A binder for this site on an actinomycete methyltransferase domain-containing protein has a mixed chemical task. It must cover aromatic and aliphatic side chains, accommodate charged groups beside them, and pair with exposed backbone. The binding effects and structures reported here are predictions, and none is measured.

Target sequence: MARRDGGSDDSTGALRLRWFATLLSRFAAGSLIDLGSGHGLFAQLAADRGWRVTAQDARGDRFPEDDRIAWEVSDVRDVDLLGYDLISCLGLFYHLTLEDQLSLLDRSRGVPIILDTHVANERPAPMTLSEPVAPQGYRGRYYREPDQVTHSTASWGNADSFWPRPQALYRMLDERGYDVMASVPFYLPTRTFFLCLPRGAAAVTA

Starting nanobody (VHH): QVQLVETGGGLVQPGGSLRLSCTASGFTISDKAMTWYRQAPGKQRELVAVIIDFLDLINYTDSVRGRFTISRDNTKNMVYLQMNSLKPEDTAVYYCNVLVRRSWGQGTQVTVSS

Here is the predicted structure of the unmutated complex.
Amino acid sequence: MARRDGGSDDSTGALRLRWFATLLSRFAAGSLIDLGSGHGLFAQLAADRGWRVTAQDARGDRFPEDDRIAWEVSDVRDVDLLGYDLISCLGLFYHLTLEDQLSLLDRSRGVPIILDTHVANERPAPMTLSEPVAPQGYRGRYYREPDQVTHSTASWGNADSFWPRPQALYRMLDERGYDVMASVPFYLPTRTFFLCLPRGAAAVTA
Amino acid sequence: QVQLVETGGGLVQPGGSLRLSCTASGFTISDKAMTWYRQAPGKQRELVAVIIDFLDLINYTDSVRGRFTISRDNTKNMVYLQMNSLKPEDTAVYYCNVLVRRSWGQGTQVTVSS
């Protein structure tokens, strides 16, 4: 899944890089997989900080030339996540369906996550967000990607991107053994960095 | 090279207290997410407490909340775990680490037994 055109802003990008760097600096460096890496800016930042980086995206055409990074062209639904010390999931999660979000979190269990996503709120929404819904009991809203927008009254369903409310996201994480240690709204009320730590033990390194 | 050495374990009766210490070398703890984990016999190692300096972010696993306190002394490069109201289920080897490092020290044994 690639980052959308028109969904990013130069000031937003700089702020995201700054917060990622801040959170990342709290860790001893190890192996990191950067999901939905896009142009690879976050992956390159992590490599600058001494991480052994794999950068995954569905598209390889935007990857820079950088021999420090293992660039992987693949579907995020097929990535093996358990071989890494840290997962970065930055600007990807809110583009996923609920089903893909849950699958991703299931496959991440036991590995810390730095997550940067939109969450839904109670306020009236623009036409690209549905009325409040609760698929599988997770309160949130569906998000219609700009490249598939037809009109606001179109049927909403499980094939749309899903924006959980904060409490639903916390529940999705809690059910999969994660505690949220930090939650930093930084750009919009809905846009937040989360530091998610597994309650289960980190693997022993030889 | 990074090293973390745990001390302060021992045998204590239920309801007792212990203070664990962790001496870090090879890096400065002041800006790092520092953790305590524990491993009971036959069980997986589990997170007990984490402290992220700068934001004063502290979290605990539910079973120890209100009884254990994580703290740090940046001038000594040390992390502590004050354990009060100890229960037999707290019996484990306790490990200090920096997130996300996967190398572990010897740990320190805590045994809560009447």
């Amino acid at each position: 899944m690639a980052r959308r055109d028109g969904g990013s802003d130069d000031s937003t990008g700089a702020l995201r890089l700054r917060w990622f760097a801040t959170l990342l600096s709290r860790f001893a460096a190890g192996s990191l997989i950067d999901l939905g890496s896009g142009h690879g800016l976050f992956a390159q930042l992590a490599a600058d900080r001494g991480w052994r980086v794999t950068a995954q995206d569905a598209r390889g055409d935007r990857f820079p030339e950088d021999d420090r990074i293992a660039w992987e062209v693949s579907d995020v639904r097929d990535v093996d996540l358990l071989g890494y010390d840290l997962i970065s999931c930055l600007g990807l999660f809110y583009h996923l369906t609920l089903e893909d979000q849950l699958s991703l979190l299931d496959r991440s269990r036991g590995v810390p996550i730095i997550l940067d996503t939109h969450v839904a709120n109670e306020r009236p929404a623009p036409m690209t967000l549905s009325e409040p819904v609760a698929p599988q009991g997770y309160r949130g809203r569906y998000y219609r990607e700009p490249d598939q927008v037809t009109h606001s009254t179109a049927s909403w369903g499980n094939a749309d991107s899903f924006w959980p409310r904060p409490q639903a996201l916390y529940r999705m994480l809690d059910e999969r053994g994660y505690d949220v240690m930090a939650s930093v709204p930084f750009y919009l009320p809905t846009r937040t960095f989360f530091l998610c730590l597994p309650r289960g033990a980190a693997a022993v390194t030889a | 090279q990074v090293q973390l050495v745990e001390t302060g374990g021992g045998l204590v009766q239920p309801g007792g207290s212990l203070r664990l210490s962790c001496t870090a070398s090879g890096f400065t703890i002041s800006d790092k997410a520092m953790t305590w984990y524990r491993q009971a016999p036959g069980k997986q190692r589990e997170l007990v407490a984490v402290i992220i300096d700068f934001l004063d972010l502290i979290n605990y696993t539910d079973s120890v909340r209100g009884r254990f306190t994580i703290s740090r002394d940046n001038t000594k490069n040390m992390v502590y775990l004050q354990m009060n109201s100890l229960k037999p289920e707290d019996t484990a080897v306790y490990y200090c680490n920096v997130l996300v490092r996967r190398s572990w020290g010897q740990g320190t044994q805590v045994t809560v037994s009447s």

Numbering is sequential along each chain rather than by an antibody scheme. The starting binder meets target R26 through CDR1 and CDR2, the M181 strand through CDR2, and the F27 region through CDR3. Each design is built on and compared with the reference, the best design so far.

## Design 1: F54A, I58L

In CDR2, binder F54 lies against target R26, while I58 has no persistent contact. With F54A and I58L, predicted association improves, and this design becomes the reference. A54 still touches R26, and binder L55 joins it. The aromatic ring appears dispensable, although the two substitutions cannot be separated.

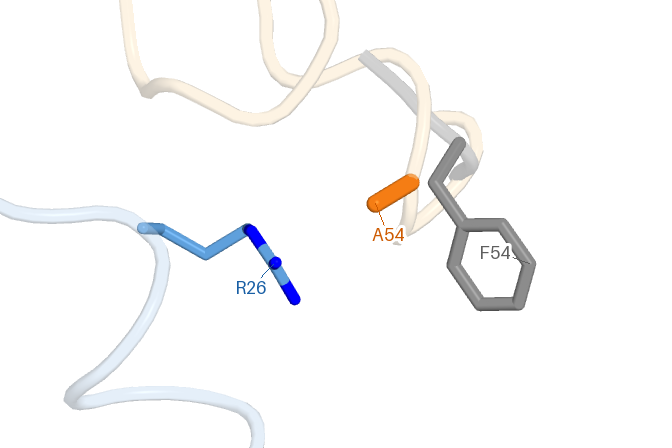
F54A beside target R26, with the old side chain gray, the new one orange and target residues blue. Throughout, dashed lines are the polar contacts of just the one model drawn; a bond that most other predictions lack is treated as absent in the text.

## Design 2: V100L, R101S

In CDR3, binder V100 contacts target F27, W51 and D85; R101 has no steady partner. Against the reference, V100L with R101S is predicted to be far better, and both are carried forward. L100 keeps F27 and W51 and trades D85 for L86 and P112, suggesting that the longer side chain fills this nonpolar patch more fully. S101 only grazes target A28. Elsewhere, binder L55 moves from R26 to W19, D31 and I52 lose contacts with R26, and N59 and T61 gain hydrogen bonds to the M181 backbone and D179, respectively.

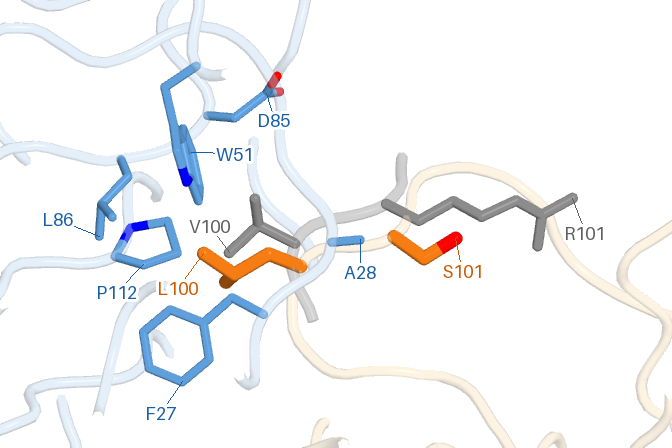
V100L and R101S with target F27, A28, W51, D85, L86 and P112.

## Design 3: V50Q, L99I

Binder V50 rests on target M181, and L99 contacts F27 and L197 while pairing with A28 backbone to backbone. The V50Q/L99I variant is expected to bind far less avidly than the reference. No reliable pose emerges. A polar amide against methionine, or branching next to the paired backbone, could be responsible.

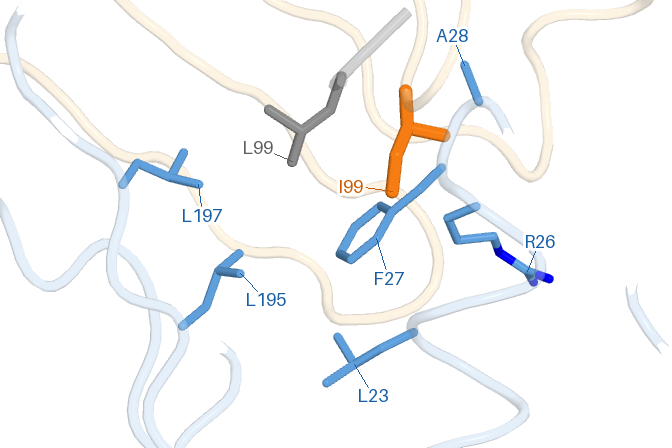
L99I overlaid on the reference pose, near target F27, A28 and L197.

## Design 4: A54K, N59F, S101M

Binder A54 touches target R26, N59 hydrogen-bonds to the M181 backbone, and S101 brushes A28. With A54K, N59F and S101M, predicted association deteriorates sharply. M101 packs against A28 and F59 against D179 and M181, but the hydrogen bonds from positions 59 and 61 disappear, and K54 places positive charge beside R26. These polar penalties plausibly outweigh the added packing.

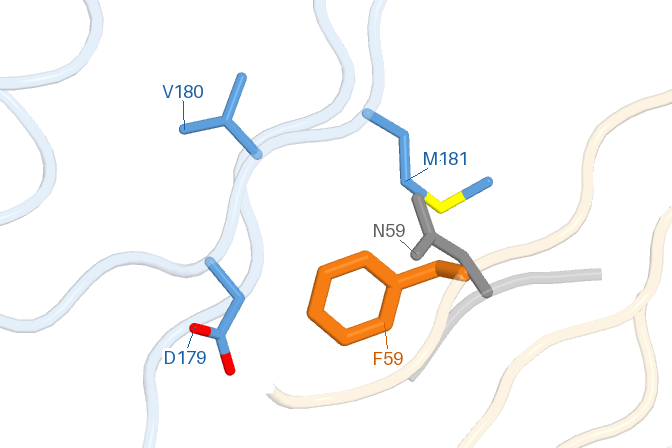
N59F with target D179, V180 and M181.

## Design 5: D31I, K32Q, A54L

In CDR1, D31 grazes target S25 and R26, while K32 hydrogen-bonds to the S25 backbone and, like A54, lies against R26. The combination D31I/K32Q/A54L is computed to be far worse than the reference. Its placement is uncertain, so disruption around R26 is only a possible explanation.

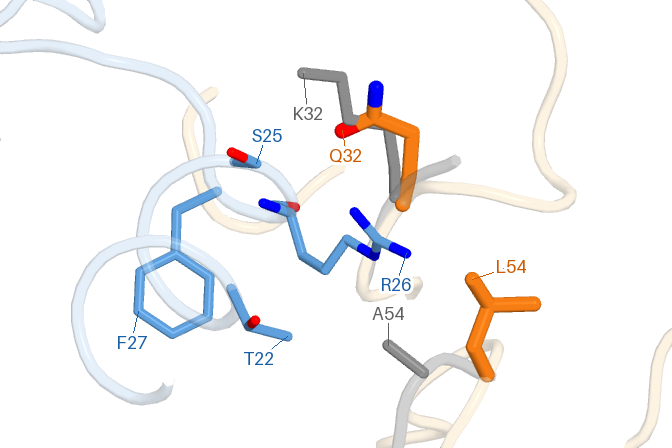
K32Q and A54L overlaid on the reference pose, near target S25 and R26.

## Design 6: I29V, L58I, L100V

Binder I29 and L58 have no steady contacts, whereas L100 spans target F27, W51, L86 and P112. The I29V/L58I/L100V variant is expected to bind less avidly than the reference. V100 loses L86 and P112. That shorter reach is the likeliest cause, despite new contacts from binder L57 to M181 and R102 to the Y84 backbone.

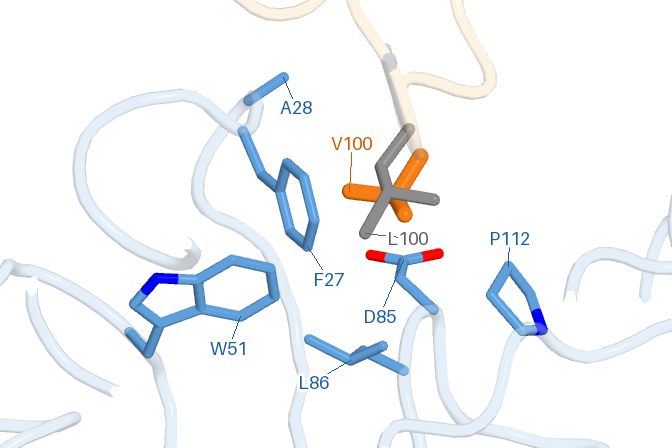
L100V with target F27, W51, L86 and P112.

## Design 7: I29V, L55I

Binder L55 rests on target W19, and I29 has no regular partner. With I29V and L55I, predicted association holds, and the reference is retained. I55 keeps the W19 contact, suggesting that the indole accepts either isomer. Binder I52 gains R26 and L57 gains M181, while R102 loses its packing against D85.

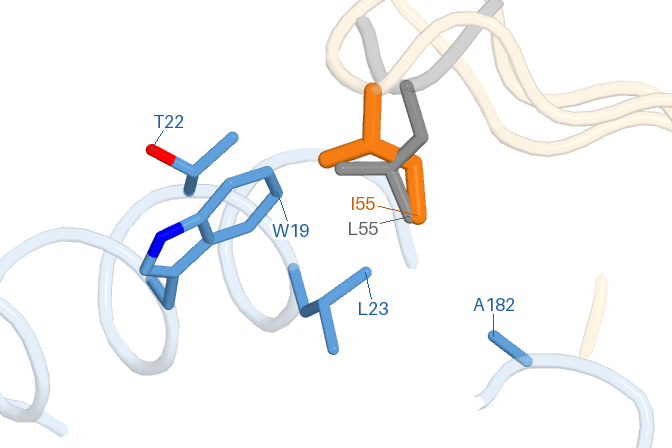
L55I with target W19, T22, L23 and A182.

## Design 8: N59L, L99V, R102Q

Binder N59 bonds to the target M181 backbone, L99 covers F27 and L197, and R102 forms a salt bridge with D85. Against the reference, N59L/L99V/R102Q is predicted to be far worse. No dependable pose is obtained. Leucine cannot make the side-chain hydrogen bond and valine has less reach, but individual contributions are unresolved.

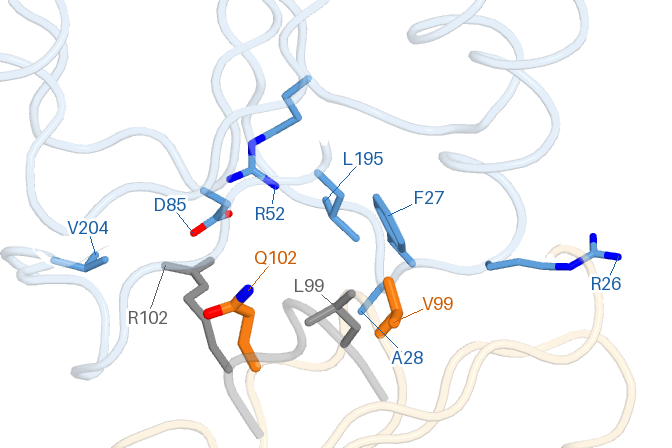
L99V and R102Q overlaid on the reference pose, near target F27, A28 and D85.

## Design 9: V98I, R102I

Binder V98 sits against target A28, and R102 pairs with D85. The V98I/R102I variant is expected to bind much less avidly than the reference. The model cannot place it confidently. Crowding at A28 or a nonpolar group beside the D85 carboxylate might contribute.

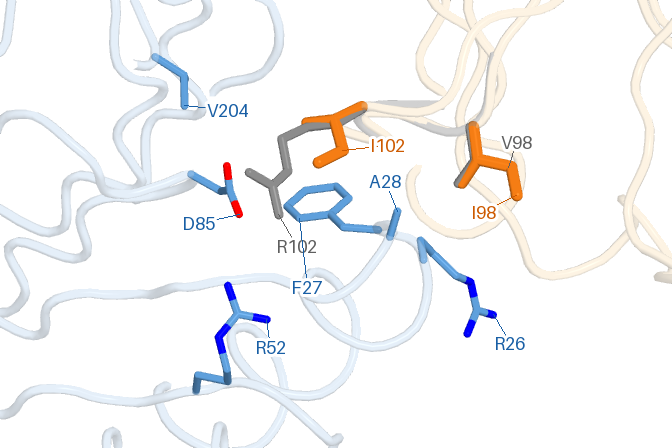
V98I and R102I overlaid on the reference pose, near target A28 and D85.

## Design 10: L100V, S101G

Binder L100 fills the patch around target F27 and W51, with S101 marginally touching A28. With L100V and S101G, modelled association deteriorates greatly, and no convincing pose remains. The loss exceeds that in design 6, so glycine may compound the shorter valine by loosening CDR3.

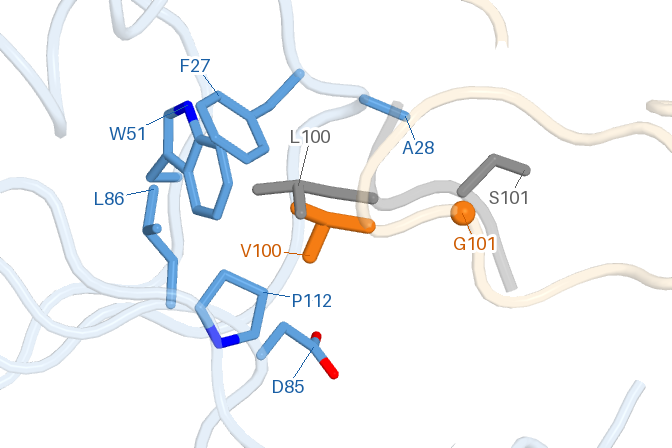
L100V and S101G with target F27, A28, W51, L86 and P112.

## Design 11: D31Q, V50I, R102T

Binder D31 brushes target S25 and R26, V50 contacts M181, and R102 pairs with D85. The set D31Q/V50I/R102T is computed to be about equivalent to the reference, which stays. Q31 remains peripheral, I50 preserves nonpolar contact with M181, and T102 scarcely reaches D85. The salt bridge thus appears dispensable here, pointing to other causes in designs 8 and 9.

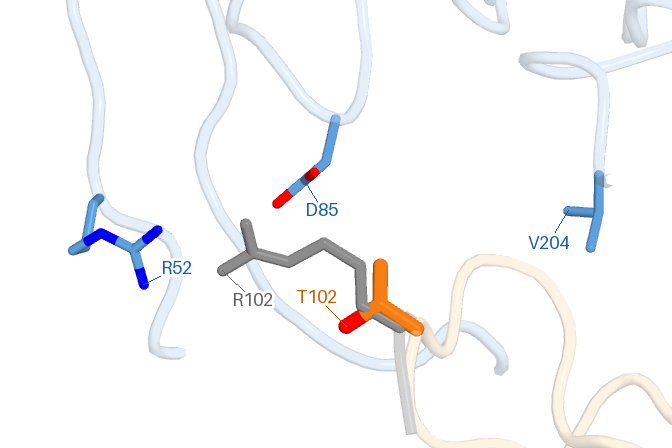
R102T with target R52, D85 and V204.

## Design 12: D31N, N59I

Binder D31 lies at the interface edge, and N59 both packs on and hydrogen-bonds to target M181. The D31N/N59I variant is predicted to bind far less avidly than the reference and has no reliable pose. Since position 31 tolerates an amide in design 11, loss of the N59 hydrogen bond is the stronger suspect.

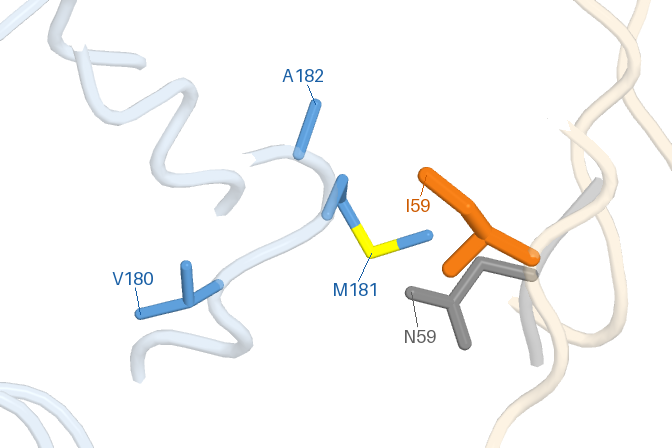
N59I with target V180, M181 and A182.

## Design 13: V50K, S101P

Binder V50 contacts target M181, and S101 lightly touches A28. With V50K and S101P, predicted association falls steeply. The pose is unresolved. Lysine would bring charge onto a nonpolar surface, and proline could distort CDR3; either might suffice.

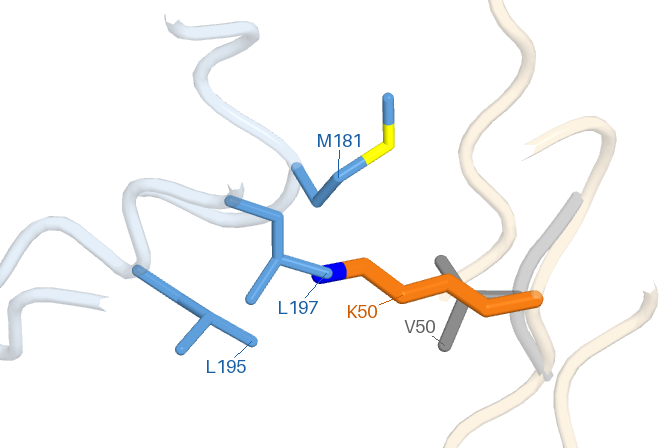
V50K overlaid on the reference pose, near target M181, L195 and L197.

## Design 14: D31E, L100D

Binder D31 barely reaches target S25 and R26, while L100 occupies the F27 patch. Against the reference, D31E with L100D is predicted to be far worse, with no trustworthy placement. D31E is conservative, so the likelier cause is a carboxylate among nonpolar side chains and near target D85.

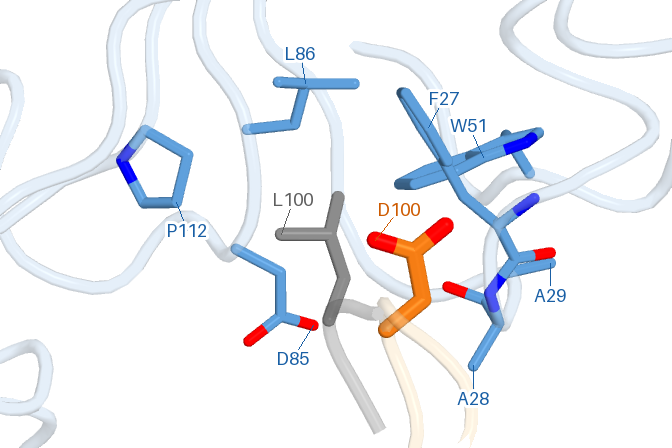
L100D overlaid on the reference pose, near target F27, W51, D85 and L86.

## Design 15: A33G, L100I

Binder A33 pairs with the target R26 backbone and packs against R26 and F27; L100 contacts F27, W51, L86 and P112. The A33G/L100I variant is expected to bind far less avidly than the reference. G33 keeps only the backbone bond, I100 loses W51 and L86, and neighboring contacts rearrange. Both the alanine methyl and the leucine shape may matter.

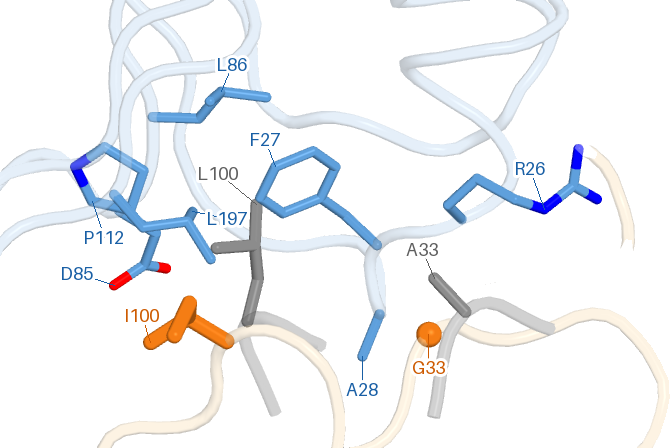
A33G and L100I with target R26, F27, L86 and P112.

## Design 16: L55M, L57I, L99Y

Binder L55 touches target W19, L57 touches A182, and L99 lies against F27 and L197. With L55M, L57I and L99Y, predicted association deteriorates substantially. Y99 preserves the contacts of leucine and I57 adds M181, but M55 leaves W19. The pose shifts, and binder K32 and A33 lose packing on R26 and F27, respectively, possibly because the larger ring displaces the binder.

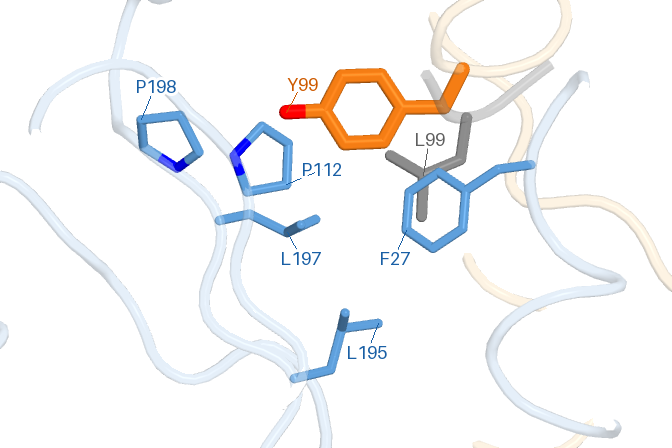
L99Y with target F27, P112, L195 and L197.

## Design 17: D53E, L55I, L58I

Binder L55 rests on target W19, while D53 and L58 have no persistent contacts. The set D53E/L55I/L58I is computed to be better than the reference and replaces it. I55 retains W19, and E53 and I58 still lack steady partners. The other contact changes match those of the neutral design 7, so contacts do not explain the gain.

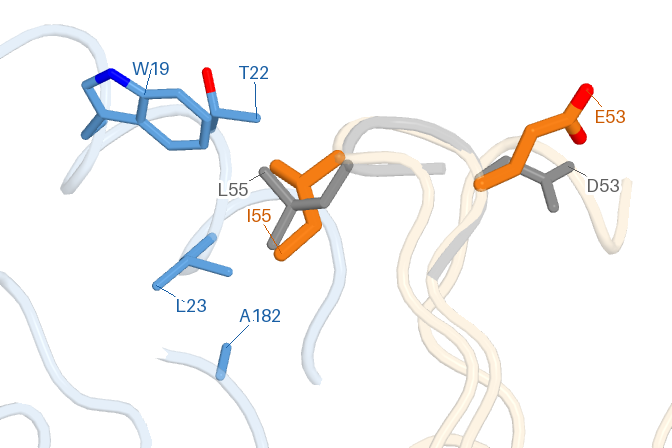
D53E and L55I with target W19, T22, L23 and A182.

## What the predictions favor

Design 17 is the best overall, with a confidently modelled interface and far better predicted binding than the start. It carries D53E, F54A, L55I, V100L and R101S, with position 58 restored to isoleucine.

Final sequence: QVQLVETGGGLVQPGGSLRLSCTASGFTISDKAMTWYRQAPGKQRELVAVIIEAIDLINYTDSVRGRFTISRDNTKNMVYLQMNSLKPEDTAVYYCNVLLSRSWGQGTQVTVSS

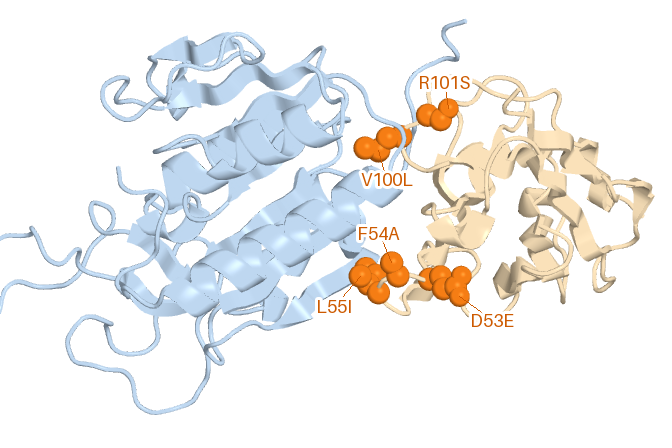
The final complex, with the target pale blue, the binder pale orange and side chains that differ from the start as orange spheres.

Because substitutions are tested in groups, preferences at single positions are inferred. The predictions favor a nonpolar CDR3 core, with L100 against target F27, W51, L86 and P112, L99 against F27 and L197, and V98 on A28, followed by a small serine at 101. Around target R26 they favor binder K32, A33 and A54, with leucine or isoleucine at 55 for W19. Target M181 suits valine or isoleucine at 50 and a hydrogen-bonding N59, with T61 bonding to D179. Backbone pairing from binder A33, R45, L47 and L99 completes the interface, while positions 31 and 102 appear more permissive.

The predictions disfavor valine, isoleucine or aspartate at 100, replacement of L99, polar or charged groups at 50, nonpolar groups at 59, positive charge beside target R26, and glycine or proline at 101.